The binder covers a surface of a GCN5-related N-acetyltransferase from Alphaproteobacteria where loops and short helices present hydrophobic side chains, backbone groups and basic residues.

Target sequence: MREAGAGVTNAWRMARLDDVARIARLSNSIHILFPEREEVFAEKVRLSPEGCQVLEADDRIVGYILSHRWRRQSPAALDSLLGELPAKADCWYIHDLGMGAGARGTGAATEIVGRIIRAAERERLPVVALVAIAGAIGFWRKLGFQVVVAKGLAAKLREYGENAVYMELTLGAAGVASPS

Starting 66-residue minibinder: MNVEYTQQEAREALADIISAYKEVNENYGPDDEDAEQVRRALRAAILFDGPRVSEKAYQAVKKLLA

Backbone model:
């Protein structure tokens, strides 16, 4: 019998600046060909506290999400600073969602995406957006994200890798988003 | 994003991605650069998920996309 008090369950929490080195190490171990500097992660944690979270298990960071308010169809360059968030955001942008081996298959990724969707709805944003690599398209489509053929974006998307695509989830797609 | 798929989830994802690929082809011409970026990504996704369903399904999809 597994005791709840004896085991630490995986839980999402807001990232703190002292998590950044561990977030960067995990992210760069997942994205070997596209490493990003710690400064890039630190900036997002500072600018978007609710959008940047870590999945913690037994005092270890085993997953993370980095997301923030942004402008649609304007994915930022990798390994670059945002500077500031736009005054008139029209989407919530997911920069990255990374899961370590021990966290995959637990539902944690779906859980945090749900929380980001609700945050975007609270801010009355029309869209949650991201750039997906080919292997992740199925996951995002299952969550209701759609591929978008956006004018003039092809060259920028190739910077993310050969087979990257811009995706959007329209909030309230099945009707008006619930008031709350 | 790194995701573990069950065989049933891979089957569903493959069918869904094939549907998206066909929709892009129905709505955009072959010379549209932005649509071609999307087609390339969807083709790669189909080839990623196909082997997770079965070798026979994978080979059938490869012939369809050729």
């Amino acid at each position: 019998m597994r005791e709840a008090g004896a085991g630490v369950t995986n839980a999402w929490r807001m990232a703190r600046l002292d998590d950044v080195a561990r977030i960067a190490r995990l992210s760069n171990s997942i994205h070997i060909l596209f490493p990003e500097r710690e400064e890039v992660f630190a900036e997002k944690v500072r600018l978007s506290p609710e959008g940047c979270q870590v999945l913690e298990a037994d005092d270890r960071i085993v997953g993370y999400i980095l997301s923030h308010r942004w402008r649609r169809q304007s994915p930022a360059a990798l390994d670059s600073l945002l500077g500031e968030l736009p005054a008139k955001a029209d989407c919530w942008y997911i920069h990255d969602l990374g899961m370590g081996a021990g966290a995959r298959g637990t539902g944690a990724a779906t859980e945090i995406v749900g929380r980001i969707i609700r945050a975007a709805e609270r801010e009355r944003l029309p869209v949650v957006a991201l750039v997906a690599i080919a292997g992740a398209i199925g996951f995002w489509r299952k969550l209701g994200f759609q591929v978008v053929v956006a004018k003039g974006l092809a060259a920028k998307l190739r910077e993310y890798g050969e087979n990257a695509v811009y995706m959007e989830l329209t909030l309230g797609a099945a009707g008006v988003a619930s008031p709350s | 994003m790194n995701v573990e798929y069950t065989q049933q989830e891979a089957r569903e994802a493959l069918a869904d991605i094939i549907s998206a690929y066909k929709e892009v082809n129905e709505n955009y011409g072959p010379d549209d650069e932005d649509a071609e970026q999307v087609r390339r990504a969807l083709r790669a996704a189909i080839l990623f998920d196909g082997p997770r369903v079965s070798e026979k399904a994978y080979q059938a999809v490869k012939k369809l996309l050729a």

All structures and binding effects described here are computed predictions, not laboratory measurements. Each variant makes one binder edit and is compared with the parent sequence, the best design so far. Edits carry forward only where stated.

## Variant 1: V38M

Problem: What does V38M, in binder helix 2, do?

Solution: It is predicted to be strongly deleterious. Valine sits against target V147, V149 and V165, whereas the methionine variant cannot be placed reliably. This hydrophobic patch probably suits a compact side chain.

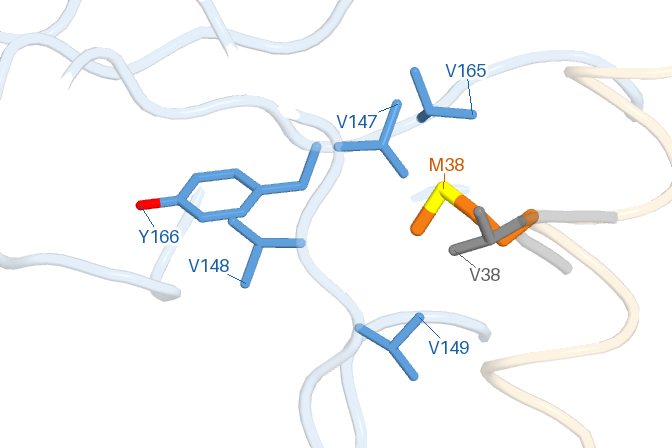
V38M is shown with the old side chain in gray, the new in orange, and target residues including V147, V149 and V165 in blue. Only one of the repeated predictions is pictured each time, with dashes for its possible hydrogen bonds; the text follows the consensus of the predictions, so the two can differ.

## Variant 2: D34Q

Problem: How does D34Q, in helix 2, fare?

Solution: It is expected to reduce affinity sharply. Aspartate hydrogen-bonds to the target backbone at G152, L153 and A154. Glutamine keeps the last two bonds, while binder Q37 and L42 lose packing against target A154 and V147, respectively. These changes do not fully explain so large a penalty.

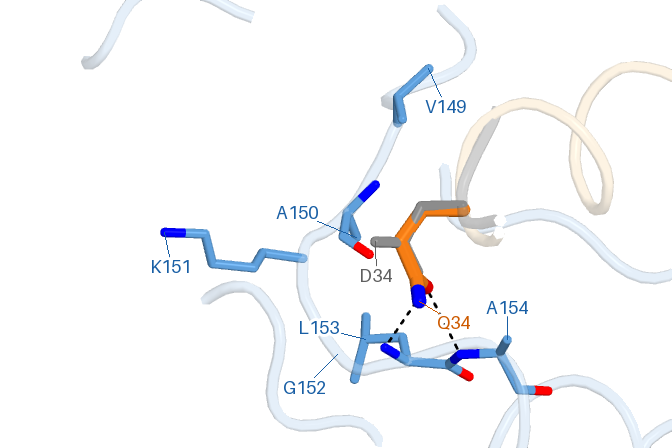
D34Q is shown beside target V149 through A154.

## Variant 3: Y5R

Problem: What follows from Y5R, in the binder's N-terminal loop?

Solution: The edit is predicted to be neutral. Tyrosine has no persistent target contact in this parent sequence. Arginine adds a hydrogen bond to the backbone of target G135, without evident benefit.

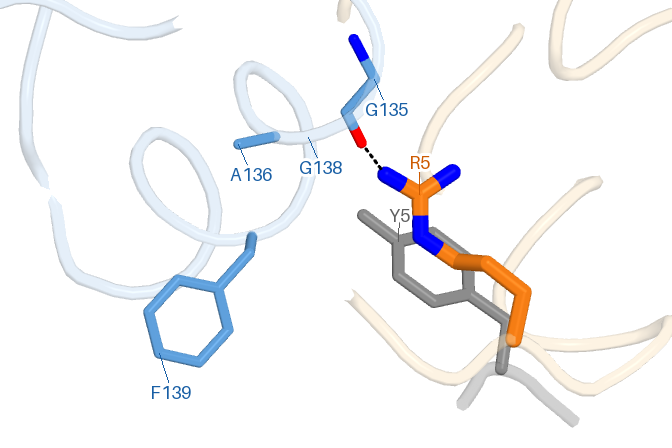
Y5R is shown near target G135, A136, G138 and F139.

## Variant 4: A45E

Problem: What is the effect of A45E, in helix 2?

Solution: The predicted effect is positive. Alanine rests against target A134 and I137. Glutamate contacts target G135 and I137 and hydrogen-bonds to the backbone from G135 through G138. A target helix begins here, so its free amide groups probably welcome a carboxylate. A45E joins the parent sequence.

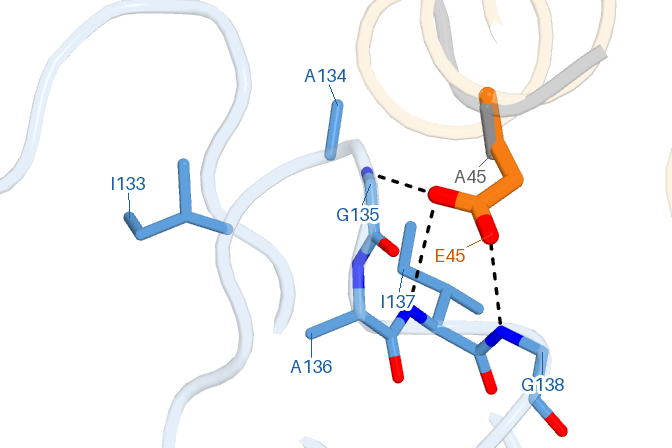
A45E is shown with target I133 through G138.

## Variant 5: E45R

Problem: How does E45R, at the same position, compare?

Solution: It is predicted to be damaging. Arginine lies against target A134 and G135, but of glutamate's backbone bonds it keeps only the one to G135. A positive hydrogen-bond donor is presumably a poorer match for the start of a helix.

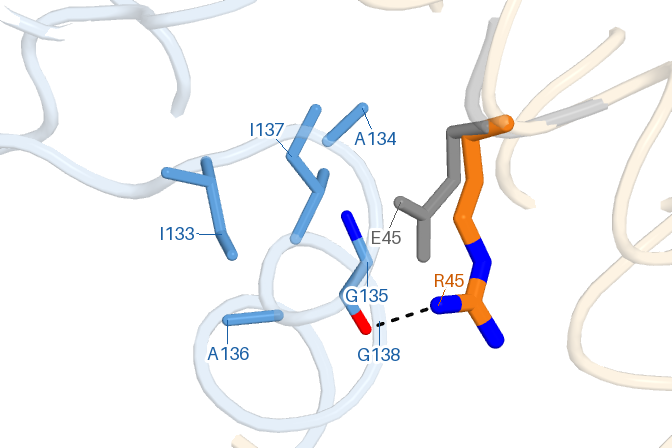
E45R is shown with target I133 through G138.

## Variant 6: I17N

Problem: What happens with I17N, in binder helix 1?

Solution: The predicted effect is negative. Isoleucine only grazes target I137, G138 and R141. Asparagine hydrogen-bonds to R141, but binder D16 loses its salt bridge to that residue and binder L42 loses contact with target I137. These losses may outweigh new bonds from binder Y5 to the target backbone.

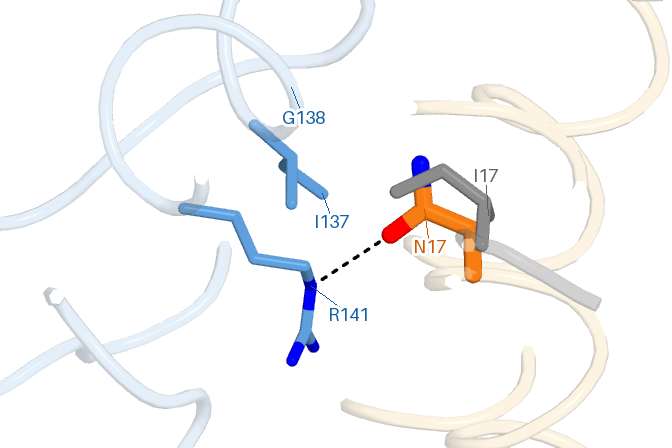
I17N is shown near target I137, G138 and R141.

## Variant 7: D34N

Problem: What does D34N do in helix 2?

Solution: It is predicted to be tolerated. Asparagine retains contact with target A150 but gives up aspartate's charge and backbone hydrogen bonds. The contacts do not explain why this amide fares so much better than glutamine.

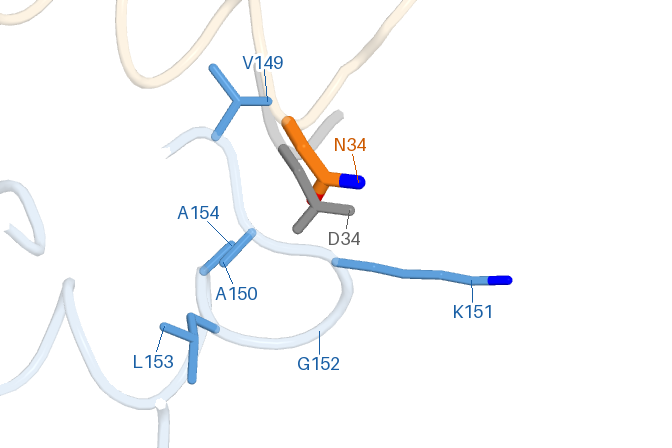
D34N is shown beside target V149 through A154.

## Variant 8: Y28N

Problem: How does Y28N, in the loop between the binder's helices, fare?

Solution: It is predicted to be severely damaging. Tyrosine leans on target V149, which asparagine scarcely reaches, and binder M1 also loses contact with target F139. The large ring probably covers the hydrophobic valine and may steady the binder's loop.

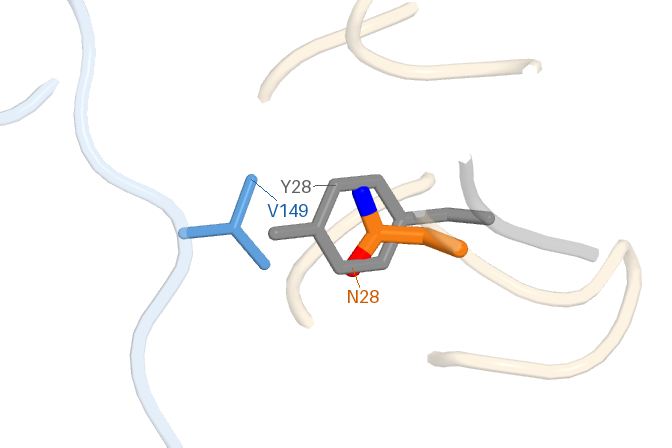
Y28N is shown with target V149.

## Variant 9: A20V

Problem: What comes of A20V, in helix 1?

Solution: It is expected to enhance affinity. Alanine just brushes target R141, whereas valine settles against both R141 and V147. The added methyl groups plausibly fill spare room at the interface. A20V is carried forward.

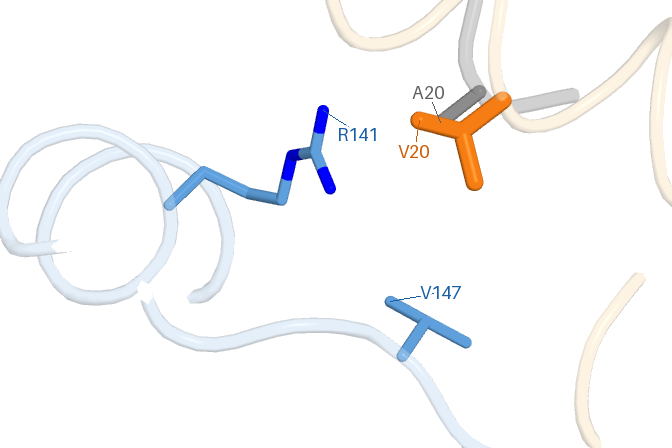
A20V is shown with target R141 and V147.

## Variant 10: D49H

Problem: What is the effect of D49H, in helix 2?

Solution: It is predicted to be highly beneficial. Aspartate has no lasting target contact and histidine only skims target G138, so local contacts do not explain the gain.

Elsewhere, binder M1 gains contact with target W140, and binder N2 meets target I30 and hydrogen-bonds to the M99 backbone. Binder V20 and Q37 lose contact with target V147 and L157, respectively. The benefit may be indirect, through a better-seated N-terminal loop. D49H enters the parent sequence.

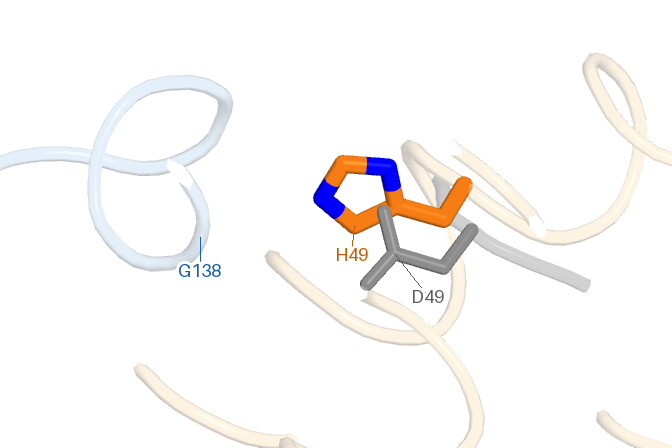
D49H is shown near target G138.

## Variant 11: N2F

Problem: How does N2F, in the N-terminal loop, compare?

Solution: The predicted effect is neutral. Phenylalanine keeps asparagine's contact with target R104 but loses those with I30 and the M99 backbone. Those lost contacts therefore seem dispensable here.

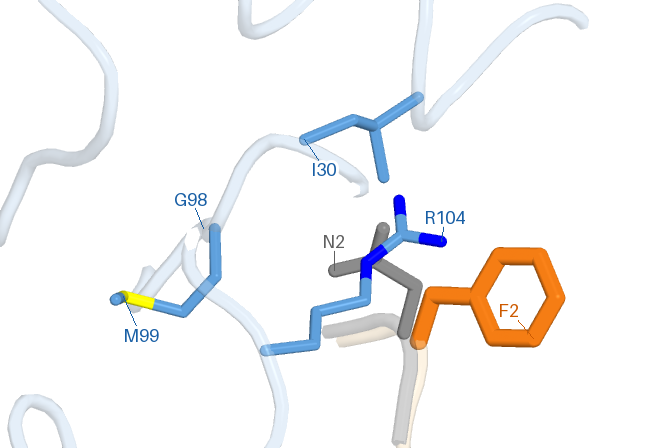
N2F is shown with target I30, G98, M99 and R104.

## Variant 12: D34E

Problem: What happens with D34E, in helix 2?

Solution: Affinity is expected to stay about the same. Like aspartate, glutamate lies against target A150, K151 and G152 and hydrogen-bonds to the backbone of G152, L153 and A154. The site apparently accommodates the longer acid.

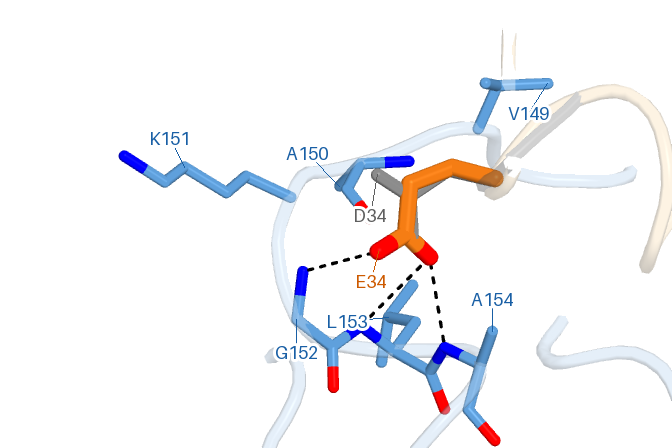
D34E is shown beside target V149 through A154.

## Variant 13: D34L

Problem: What does D34L do at that position?

Solution: It is expected to reduce affinity. Leucine touches target V149, A150 and K151, but its side chain cannot form aspartate's hydrogen bonds. Since asparagine also lacks those bonds and is tolerated, the cost may lie in placing nonpolar bulk beside polar backbone.

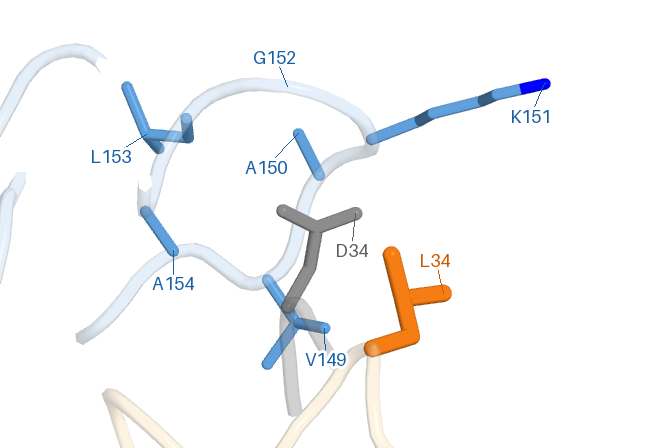
D34L is shown beside target V149 through A154.

## Variant 14: F48Y

Problem: How does F48Y, in helix 2, fare?

Solution: It is predicted to be neutral. Either ring rests on target G135, where the absence of a side chain leaves the backbone accessible. The added hydroxyl finds no target partner.

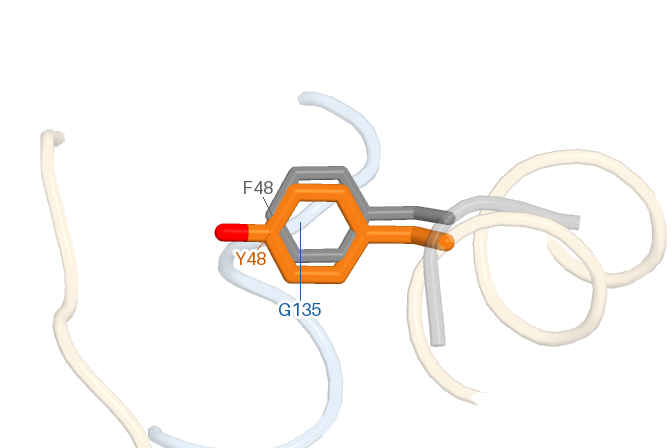
F48Y is shown with target G135.

## Variant 15: Q37E

Problem: What follows from Q37E, in helix 2?

Solution: Little change in affinity is predicted. Both residues contact target A154. Glutamate trades glutamine's hydrogen bond to the target A164 backbone for contact with L157 and a salt bridge to R158. Binder D34, V38 and A41 lose some packing while V20 gains some, so the changes may cancel.

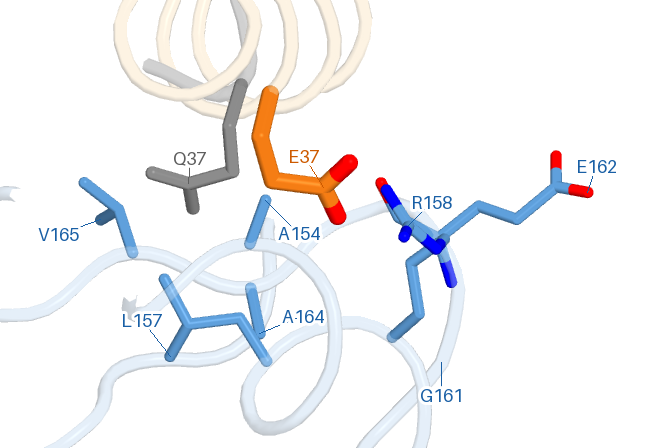
Q37E is shown with target residues including A154, L157, R158 and A164.

## Variant 16: E4W

Problem: What comes of E4W, in the N-terminal loop?

Solution: The edit is predicted to be tolerated, with no gain. Glutamate lies against target R104 and forms a salt bridge with it, while tryptophan keeps only the packing. Binder R40 also loses its bond to the target E162 backbone. A broad ring against arginine may compensate.

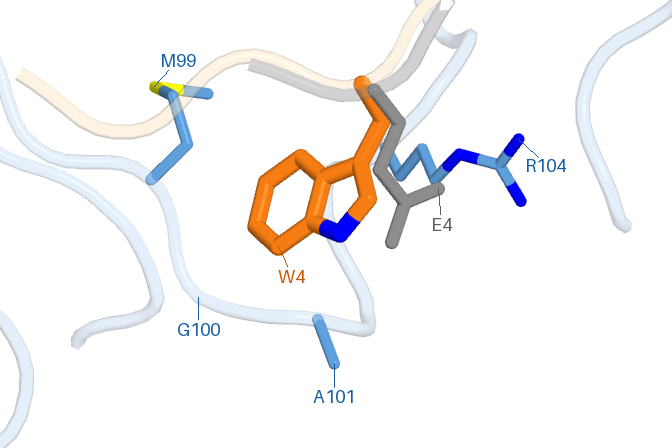
E4W is shown near target M99, G100, A101 and R104.

## Variant 17: E12Y

Problem: What is the effect of E12Y, in helix 1?

Solution: The predicted effect is neutral. Glutamate makes only glancing contact with target K142, and tyrosine finds no consistent partner. The position appears peripheral to the interface.

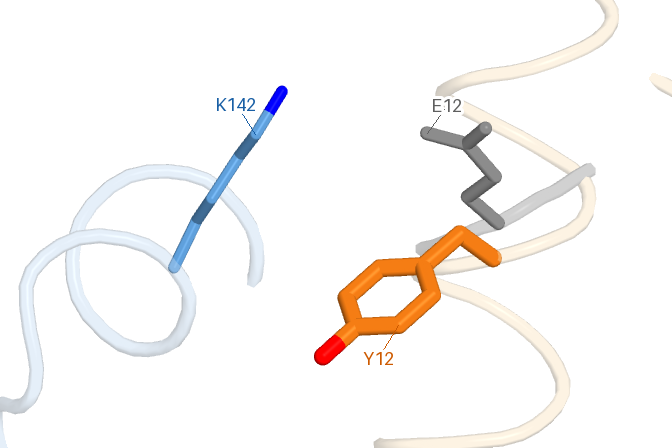
E12Y is shown near target K142.

## The resulting design

The best design carries A20V, A45E and D49H and is predicted to bind far better than the starting design, with a confidently modelled interface.

Final sequence: MNVEYTQQEAREALADIISVYKEVNENYGPDDEDAEQVRRALRAEILFHGPRVSEKAYQAVKKLLA

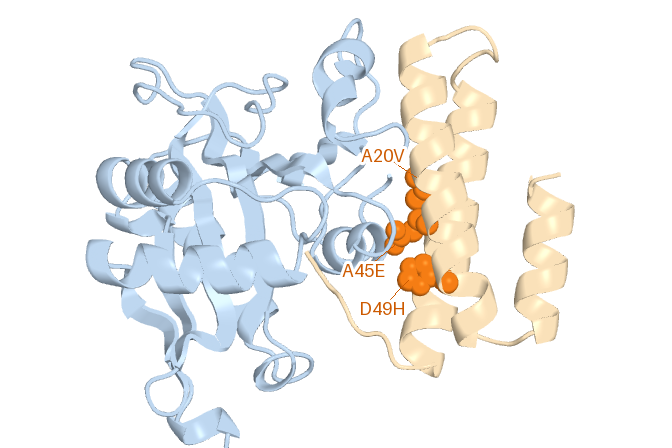
The whole final complex is shown with the target in pale blue, the binder in pale orange and the side chains changed by A20V, A45E and D49H as orange spheres.

## What this target wants

The predictions favor a binder whose second helix combines compact hydrophobic packing with polar contacts to the target backbone. Binder V38 fits the patch of target V147, V149 and V165, and the ring of binder Y28 also covers V149. Binder E45 meets the target backbone around G135 to G138, while binder D34 meets it at G152 to A154. Glutamate or asparagine also serves at position 34, so charge alone is not the requirement there.

Binder helix 1 fares best with hydrophobic I17 and V20. Histidine is strongly favored over aspartate at binder position 49, although the reason is uncertain. Binder positions 2, 4, 5, 12, 37 and 48 each accept the one alternative tried.

In the binder, the predictions argue most strongly against methionine at 38, asparagine at 28 and glutamine at 34, and also against leucine at 34, arginine at 45 and asparagine at 17.